# A minibinder against an SGNH hydrolase-type esterase

The starting design was a 64-residue, three-helix minibinder directed at an SGNH hydrolase-type esterase domain-containing protein from Nitrobacteraceae.

Target sequence: MKAKVLLSLVLLCGNLAAPTARAGDAASPVPAACELPPYLLTSESQLPKVAEAIKAGKPLEILVIGSRSTTIPSSEGSSYPARMEAILKEKLPPSEVVHVSVEIQSKKTAEETASTFVKLMEAKTPTLVIWQTGTVDAIRSIDPDEFRGAVTDGVVALQKAGADVVLMNLQYSPRTETMISAQPFLDNMRVVAQEHDIPLFDRFAIMRQWNEQGQFDLFSPSRGPELAKQVHDCLGRALAQFVIDAAHLEPAQQQN

Starting binder sequence: MDEEFEKEFNDIYSKLKNSPDPSDDVLQDAIEIIYDLGKSEEQVEVLYELLQEVLERRKKKKKK

This is the structural model for those sequences.
């Protein structure tokens, strides 16, 4: 099997150098499977408390408030919060202490989750909260206006507690397109993010892009723990870059 | 095969298969499995087919 030796040499020489040195990715190469058009990672809103912490050399404490789709059971180290932490440690100065913690609100609506935020923020003092929500609300067909109000209340509570906020929206799944009406929830999260001047990480559009371009097959027999780990790695990488860019960027239409 | 995943699948499969009119909570749990990237395609397909049968039965009841 001479192909095994050639494959080893190609892996050492080829993939590390060329496809990962693209514009906008200053620190680490991005795997080809994770590639995204830049507009999917652009935010007009900024993260001033994250920026202050990085510039001052203060610890960067990030809390991910998530759902079932936030982690892979028994594989938290391969899940996007842990992957984001690893990538932030790579891209930030070695003296920057980065810590990502996860709070899972399984099977909870945005309203049920947001109701916990005052107490949660008393126990934790994160620099940044990443709030992943909306999938459960869409599955349960929560009134979209009630959903918007709940997301607003949650964002306000987190900002009042002194944290920067990133909203992260619904998971994309091609199998559920006919079972779930996601668009009203996607639209409302965009509205809340814009009205409160916070970044929106568009997980739905990102995952749809990967599926439609064939980088991942989210529908077919290749599903399982290995696919989950690959998608979560890409999400963690994208989210790390999104946070870094929003923390280092001037106001949203700077230079453009 | 992950024992925790297999338990969750078997629980929801049993609730879908054994109830003539499963609750909304059971239906929502089944949809969440279909969203779960960590579940094998075989498990997802089995639940998907059962869920489609249940939803079709509910659709016919509402037309009545």
């Amino acid at each position: 099997m001479k192909a095994k030796v050639l494959l080893s040499l190609v892996l050492l020489c080829g993939n590390l150098a060329a496809p990962t040195a693209r514009a906008g990715d200053a620190a680490s190469p991005v795997p080809a499977a994770c590639e995204l058009p830049p507009y999917l990672l652009t935010s007009e809103s900024q993260l001033p408390k994250v920026a202050e912490a990085i510039k001052a050399g203060k610890p960067l404490e990030i809390l991910v408030i998530g759902s079932r789709s936030t982690t892979i059971p028994s594989s938290e180290g391969s899940s996007y919060p842990a992957r984001m932490e690893a990538i932030l440690k790579e891209k930030l100065p070695p003296s920057e202490v980065v810590h990502v913690s996860v709070e899972i609100q399984s099977k909870k609506t945005a309203e049920e989750t947001a109701s916990t935020f005052v107490k949660l923020m008393e126990a934790k003092t994160p620099t940044l909260v990443i709030w992943q929500t909306g999938t459960v609300d869409a599955i349960r067909s929560i009134d979209p206006d009630e959903f918007r109000g709940a997301v607003t209340d949650g964002v306000v509570a987190l900002q009042k507690a002194g944290a920067d906020v990133v909203l992260m929206n619904l998971q994309y799944s091609p199998r559920t397109e006919t079972m779930i009406s996601a668009q009203p929830f996607l639209d409302n999260m965009r509205v809340v993010a814009q009205e409160h001047d916070i970044p929106l990480f568009d997980r739905f559009a990102i995952m749809r892009q990967w599926n439609e371009q064939g980088q991942f097959d989210l529908f077919s027999p290749s599903r399982g723990p290995e696919l989950a780990k690959q998608v979560h790695d890409c999400l963690g990488r994208a989210l790390a870059q999104f946070v870094i860019d929003a923390a280092h960027l001037e106001p949203a239409q700077q230079q453009n | 095969m992950d024992e925790e995943f297999e338990k969750e699948f078997n629980d929801i499969y049993s609730k879908l298969k054994n109830s003539p009119d499963p609750s909304d909570d059971v239906l929502q749990d089944a949809i969440e499995i279909i969203y779960d990237l960590g579940k094998s395609e075989e498990q997802v397909e089995v639940l998907y087919e059962l869920l489609q049968e249940v939803l079709e039965r509910r659709k016919k009841k509402k037309k009545k």

Nothing was measured: all structures and binding effects came from computation. Below, residues numbered up to 64 belong to the binder, and higher numbers to the target.

The binder's second helix lay against target Ile139, Arg140 and Thr176. The following loop met the target's Arg223–Gly224 loop, and the third helix reached Arg175 and Met179. Salt bridges joined binder Glu8 to Arg68, Asp29 to Lys107 and Glu45 to Arg175. Each candidate was made from the best design so far, the current lead, and compared with it.

## 1. Ser40→Glu

Binder Ser40, in the loop, grazed target Arg223. With glutamate there, predicted binding was essentially unchanged. Glu40 only brushed Pro225 and found no charged partner, and the starting design remained the lead.

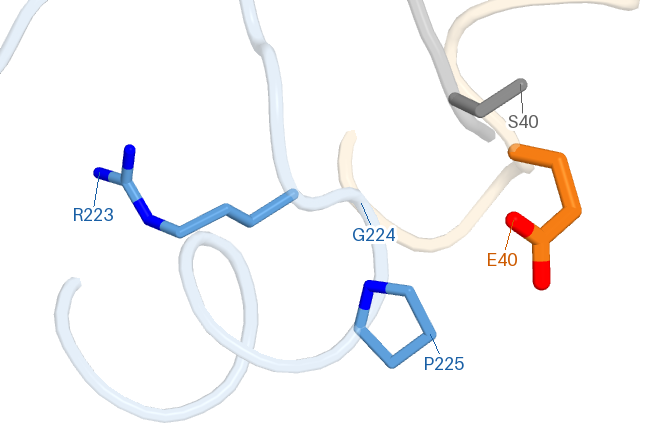
Ser40→Glu near Arg223, Gly224 and Pro225, with the old side chain gray, the new one orange and target residues blue. Each close-up shows one of several predicted models, with close polar atoms joined by dashes; the description keeps to bonds found in a majority of the models.

## 2. Phe5→Asn/Gln28→Asp/Tyr35→Ile/Leu37→Gly

Phe5 had no steady contact, while Gln28 lay against target Ile139 and Arg140. Tyr35 filled a site including Thr135, Gln171, Ser173 and Thr176, and Leu37 rested on Ala228 and Val231. The set was predicted to destabilize the complex. No reliable pose emerged, perhaps because several interface side chains shrank at once.

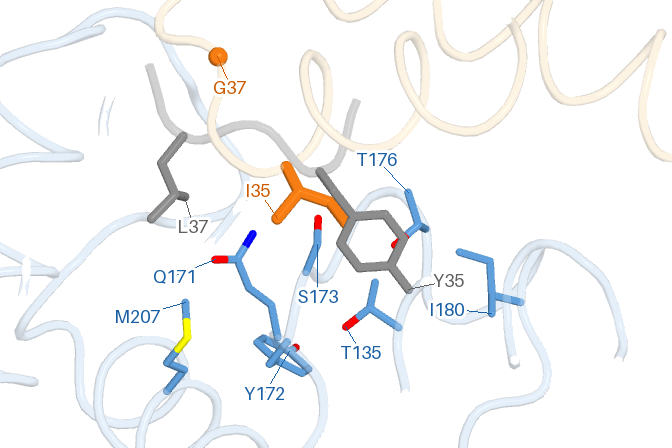
Tyr35→Ile and Leu37→Gly, with target Thr135, Gln171, Ser173 and Thr176.

## 3. Ile31→Val/Ile33→Thr/Leu37→Ala/Lys39→Arg

Ile31 touched target Ile139, and Leu37 covered Ala228 and Val231. Ile33 skimmed Arg68, whose positive charge lay close to that of Lys39. Predicted affinity was far lower, and the binder could not be placed with confidence. Trimming hydrophobic side chains while keeping the charge repulsion was a plausible cause.

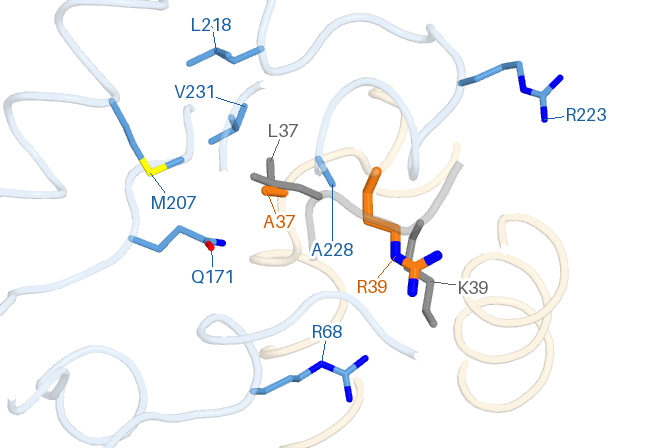
Leu37→Ala and Lys39→Arg, with target Arg68, Arg223, Ala228 and Val231.

## 4. Phe5→Tyr

Phe5, on the first helix, had no lasting partner on the target. Adding a hydroxyl was predicted to stabilize the complex, and this candidate became the current lead. Tyr5 only grazed target Pro73, and Gln28 lost its hydrogen bond to Arg140, so the contacts did not explain the gain.

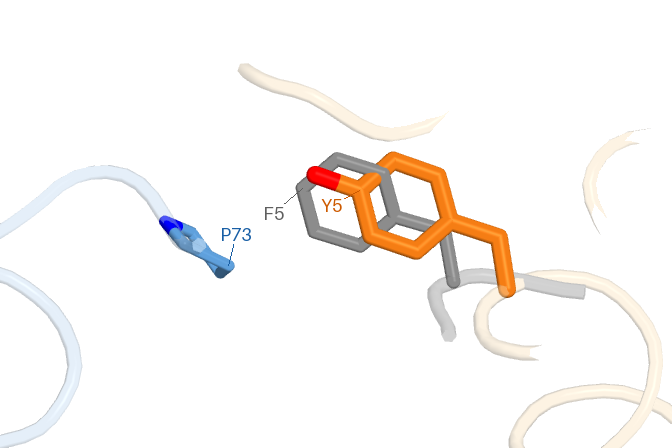
Phe5→Tyr beside target Pro73.

## 5. Gln28→Glu/Ile31→Val/Val44→Tyr/Gln52→Phe

Gln28 touched target Lys107, Ile139 and Arg140, and Ile31 touched Ile139 and Ile180. On the third helix, Val44 met Arg175 and Gln52 met Met179. Predicted binding was greatly reduced. Glu28 formed a salt bridge with Arg140 but left Ile139, Val31 no longer reached Ile180, and the new aromatic rings found no additional partners. The ion pair may have been poor compensation for lost nonpolar packing.

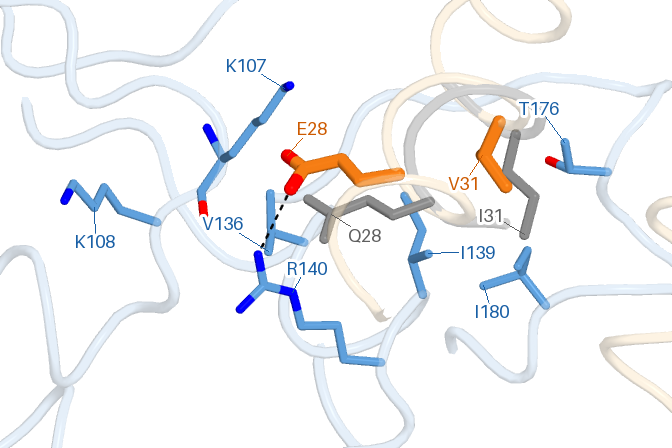
Gln28→Glu and Ile31→Val, with target Lys107, Ile139, Arg140 and Ile180.

## 6. Gln28→Ile/Tyr35→Gln/Leu37→Pro/Tyr48→Glu

Gln28 lay on target Lys107, Ile139 and Arg140, and Tyr35 hydrogen-bonded to Gln171 and Thr176. Leu37 sat on Ala228 and Val231, and Tyr48 on Arg175 and Met179. Predicted affinity was higher, and all four substitutions were carried forward.

Ile28 added Val136 to its partners, while the smaller Gln35 kept the hydrogen bond to Thr176. Pro37 reached Leu227 and made a backbone hydrogen bond with Gly224. Glu48 formed a salt bridge with Arg175, as did binder Asp24 with Arg140. Better nonpolar packing and a stiffer loop may have contributed, but no substitution could be credited alone.

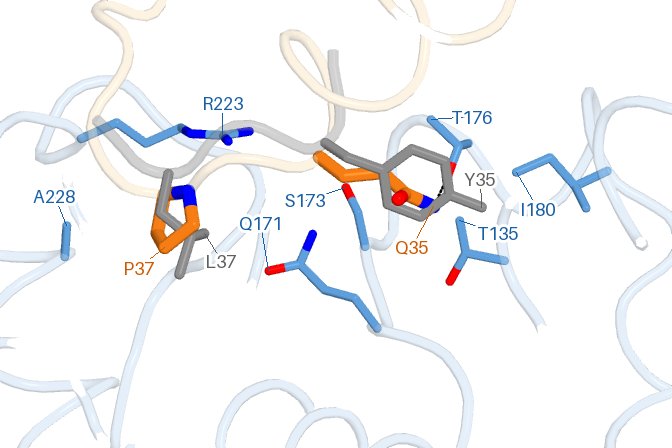
Tyr35→Gln and Leu37→Pro, with target Ser173, Thr176, Arg223 and Ala228.

## 7. Asp2→Ser/Tyr5→Glu/Gln35→Met/Leu51→Phe

Asp2 brushed target Pro225, Tyr5 lay on Pro73 and Pro225, Gln35 hydrogen-bonded to Thr176, and Leu51 touched Met179. Predicted binding hardly moved, so the lead stood. Ser2 and Glu5 made no steady contact, and Phe51 stayed on Met179. Met35 gave up the hydrogen bond but reached Thr135 and Gln171, suggesting that packing by a flexible chain could offset the losses.

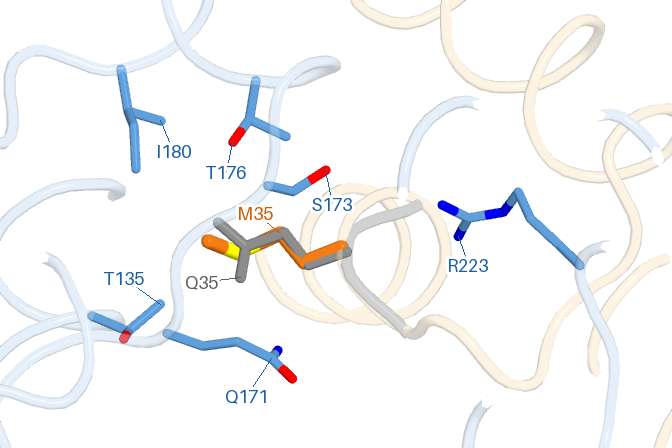
Gln35→Met among target Thr135, Gln171, Ser173 and Thr176.

## 8. Tyr5→Arg/Asp25→Thr/Gln35→Arg/Lys39→Glu

Tyr5 rested on target Pro73 and Pro225, Asp25 on Lys107, and Gln35 on Ser173 and Thr176, while Lys39 lay near Arg68. This combination was expected to hurt badly. It gave no dependable pose. Forcing arginine into the largely uncharged site around position 35 may have outweighed any benefit from reversing the charge near Arg68.

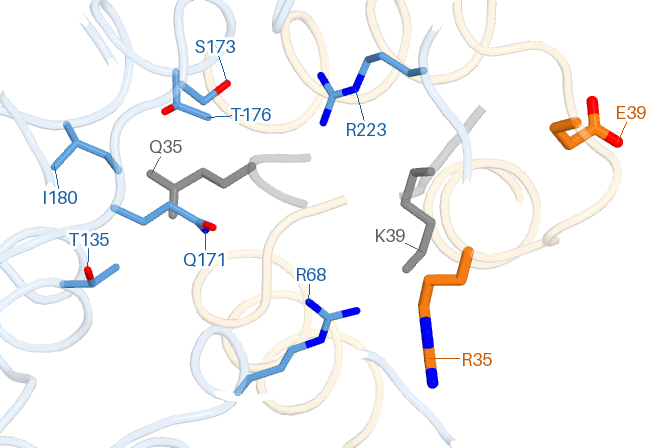
Gln35→Arg and Lys39→Glu laid onto the lead's pose, with target Arg68, Ser173 and Thr176.

## 9. Asp2→Lys/Asp29→Trp/Ile31→Val/Gln35→Phe

Asp2 skimmed target Pro225, Asp29 paired with Lys107, Ile31 touched Ile139, and Gln35 bonded to Thr176. The candidate was predicted to destabilize the complex. Phe35 packed widely, from Thr135 to Ile180, Val31 added Met179, and Lys2 settled on Pro225. However, the hydrogen bond at position 35 disappeared, along with the salt bridges to Lys107 and Arg140. The extra packing apparently did not make up for them.

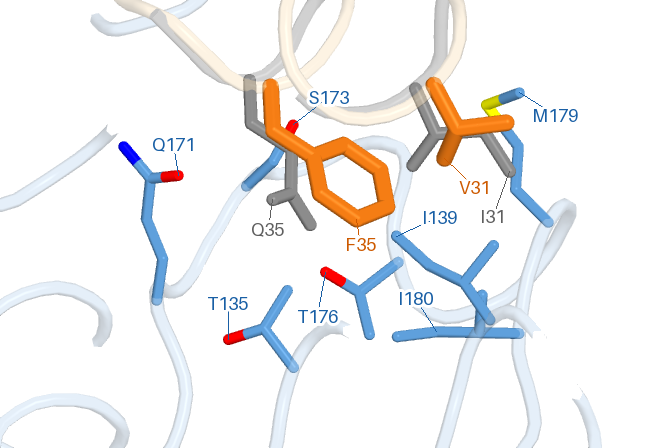
Gln35→Phe and Ile31→Val, with target Thr135, Ile139, Thr176, Met179 and Ile180.

## 10. Ile33→Val

Ile33, on the second helix, made only glancing contact with target Arg68. Shortening it left predicted affinity about level, and it was not adopted. Val33 grazed the same residue, consistent with a position at the margin of the interface.

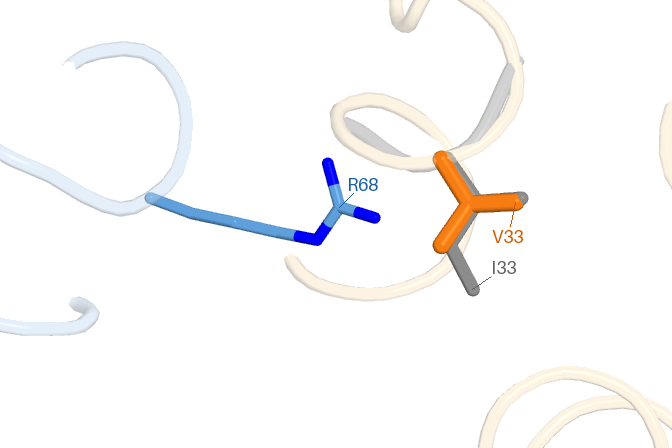
Ile33→Val beside target Arg68.

## 11. Asp25→Leu/Ile28→Val/Asp29→Asn/Asp36→Pro

Asp25, Ile28 and Asp29 all touched target Lys107, the last through a salt bridge. Asp36 paired with Arg68 and made a backbone hydrogen bond to Arg223. Predicted binding was sharply reduced, and no trustworthy pose was found. Removing these carboxylates from a positively charged surface was a likely cause, and proline also lacks a backbone hydrogen to donate.

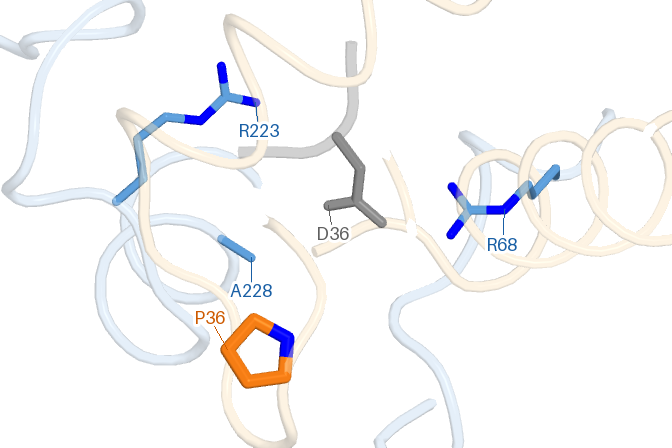
Asp36→Pro laid onto the lead's pose, with target Arg68, Arg223 and Ala228.

## 12. Glu32→Ser/Ile33→Thr/Gln35→Leu/Glu48→Leu

Glu32 lay against target Arg68, which Ile33 grazed. Gln35 hydrogen-bonded to Thr176, and Glu48 paired with Arg175. Predicted affinity was much lower. Ser32 and Thr33 lost Arg68, Leu35 packed without a hydrogen bond, and Leu48 kept only Met179. Binder Ile28 also slipped off Ile139. The accumulated losses, particularly around the arginines, probably mattered more than any single bond.

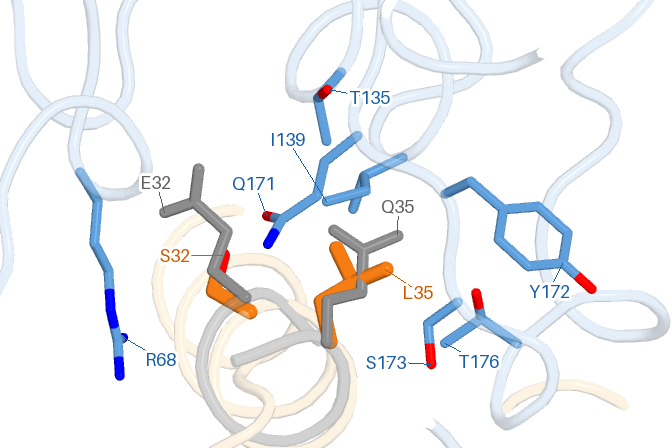
Gln35→Leu and Glu32→Ser, with target Arg68, Ile139, Ser173 and Thr176.

## 13. Glu48→Tyr

Glu48 lay across target Arg175 and Met179 and formed a salt bridge with the arginine. Restoring the original tyrosine left predicted binding about the same, and the lead kept its glutamate. Tyr48 covered both residues without the ion pair. That salt bridge therefore seemed dispensable, and was unlikely to explain the gain in candidate 6.

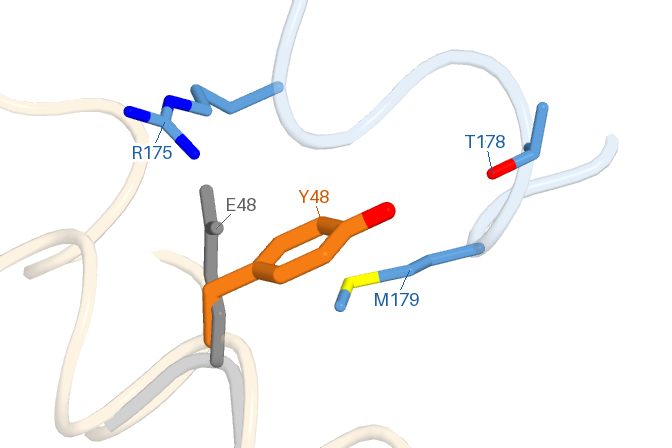
Glu48→Tyr against target Arg175 and Met179.

## 14. Glu32→Asp/Lys39→Phe/Gln52→Leu/Lys62→Ala

Glu32 touched target Arg68, with the like-charged Lys39 nearby. Gln52 met Met179, and Lys62 had no steady contact. Together the substitutions were expected to help, and they defined a new lead. Asp32 kept Arg68, Phe39 made a backbone hydrogen bond to Arg223, and Leu52 offered Met179 a nonpolar partner. Ala62 remained clear of the target. Relief of charge repulsion was a reasonable explanation, though it was not isolated.

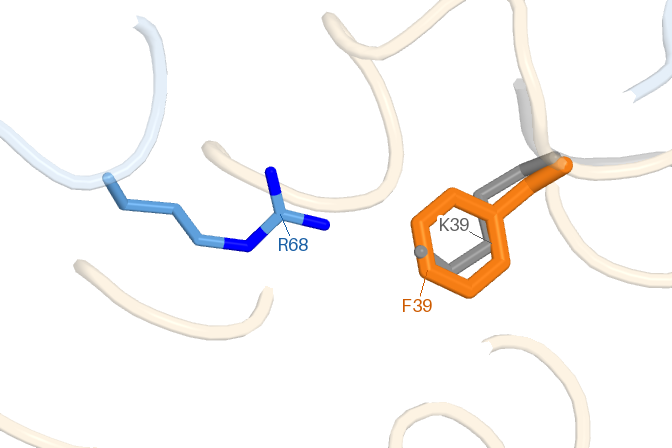
Lys39→Phe near target Arg68.

## 15. Tyr5→Asp/Asp32→Pro/Gly38→Val/Glu41→Gln

Tyr5 lay on target Ile72, Pro73 and Pro225, and Asp32 on Arg68. Gly38 skimmed Gly224, Pro225 and Ala228, while Glu41 paired with Arg175. The set was predicted to destabilize the complex severely. Asp5 kept only faint contacts, Pro32 shifted to Ile139, Val38 pressed on Pro225 and Ala228, and Gln41 lost the salt bridge. Proline within a helix and added bulk in the loop could both have strained the fit.

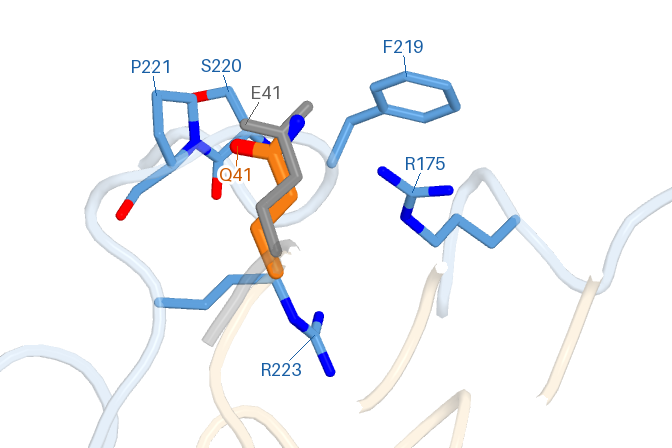
Glu41→Gln, with target Arg175, Ser220 and Pro221.

## 16. Tyr5→Asn/Asp29→Tyr/Ile34→Val/Gln35→Leu

Tyr5 covered target Ile72, Pro73 and Pro225, and Asp29 paired with Lys107. Ile34 touched Arg175 and Thr176, and Gln35 bonded to Thr176. Here predicted affinity was lower. Asn5 merely brushed Pro225, Tyr29 left Lys107 for Arg68, Val34 lost Arg175, and Leu35 lacked the hydrogen bond. As in candidate 9, losing the Lys107 salt bridge may have contributed.

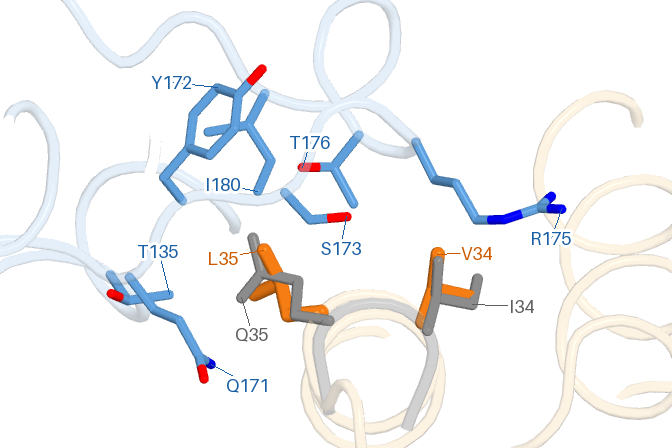
Gln35→Leu and Ile34→Val, with target Gln171, Arg175, Thr176 and Ile180.

## 17. Gly38→His

Gly38 sat in the loop, just touching target Gly224, Pro225 and Ala228. Histidine there was expected to hurt. His38 packed against Pro225, while binder Tyr5 lost that contact. Together with the valine in candidate 15, this suggested that the loop had little room for a side chain or needed glycine's backbone freedom.

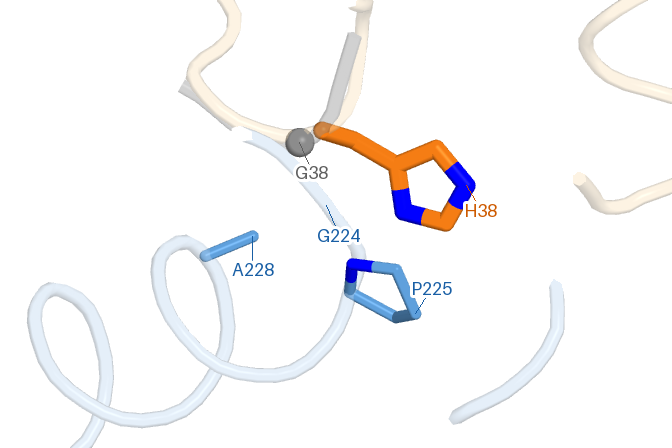
Gly38→His beside target Gly224, Pro225 and Ala228.

## 18. Asn10→Glu/Asp11→Glu/Asp32→Glu/Phe39→Pro

Asn10 and Asp11 had no steady partners, Asp32 touched target Arg68, and Phe39 made a backbone hydrogen bond to Arg223. Predicted binding was effectively unchanged, and the lead was retained. Glu10 and Glu11 stayed off the target, Glu32 kept Arg68, and Pro39 grazed Pro221. The backbone bonds to Arg223 and Gly224 vanished, while Asp2 gained packing on Pro225, Asp36 on Arg68 and Leu55 on Met179, perhaps in compensation.

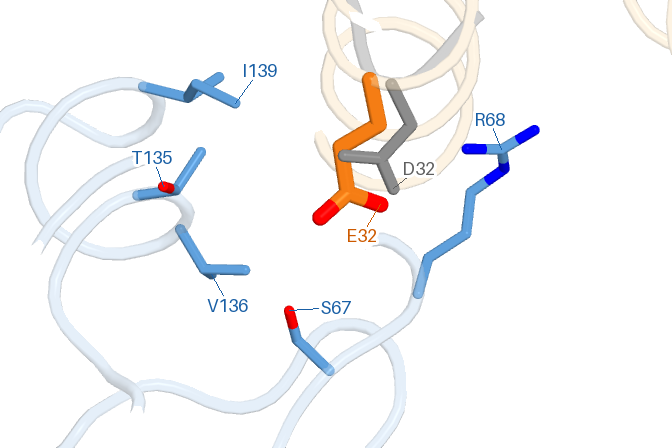
Asp32→Glu, with target Arg68, Thr135 and Ile139.

## What the target wants from a binder

The best design was candidate 14, which combined its own substitutions with those of candidates 4 and 6. Its predicted binding was far better than that of the start, and its interface was modelled with confidence.

Final binder sequence: MDEEYEKEFNDIYSKLKNSPDPSDDVLIDAIDIIQDPGFSEEQVEVLEELLLEVLERRKKKAKK

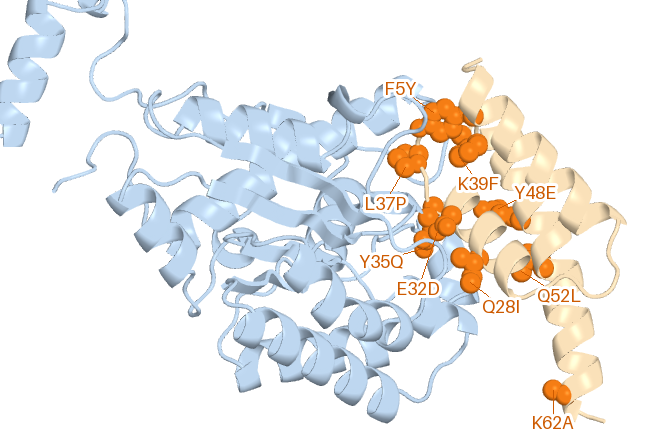
The final complex, with the target pale blue, the binder pale orange and side chains that differ from the start as orange spheres.

The predictions favored a nonpolar core: binder Ile28 and Ile31 on target Ile139, Ile34 on Arg175 and Thr176, and Pro37 against Leu227, Ala228 and Val231. Position 35, facing Ser173 and Thr176, was best served by a neutral, unbranched chain, glutamine or methionine. Tyrosine was preferred to phenylalanine at position 5, although it could be lost in one combination without penalty.

Around that core, the predictions favored acidic residues facing the target's positive charges: Glu8, Asp36 and either acid at position 32 near Arg68, Asp25 and Asp29 near Lys107, Asp24 near Arg140, and Glu41 near Arg175. Position 48 accepted glutamate or tyrosine across Arg175 and Met179, position 39 did best when uncharged, and positions 33 and 40 tolerated the single substitutions tried.

The clearest thing to avoid was replacing Gly38 with a bulky residue. Shortening Ile31, shrinking position 37 to glycine or alanine, removing the acid at 29, and placing leucine or arginine at 35 also accompanied lower predicted affinity, though always alongside other substitutions.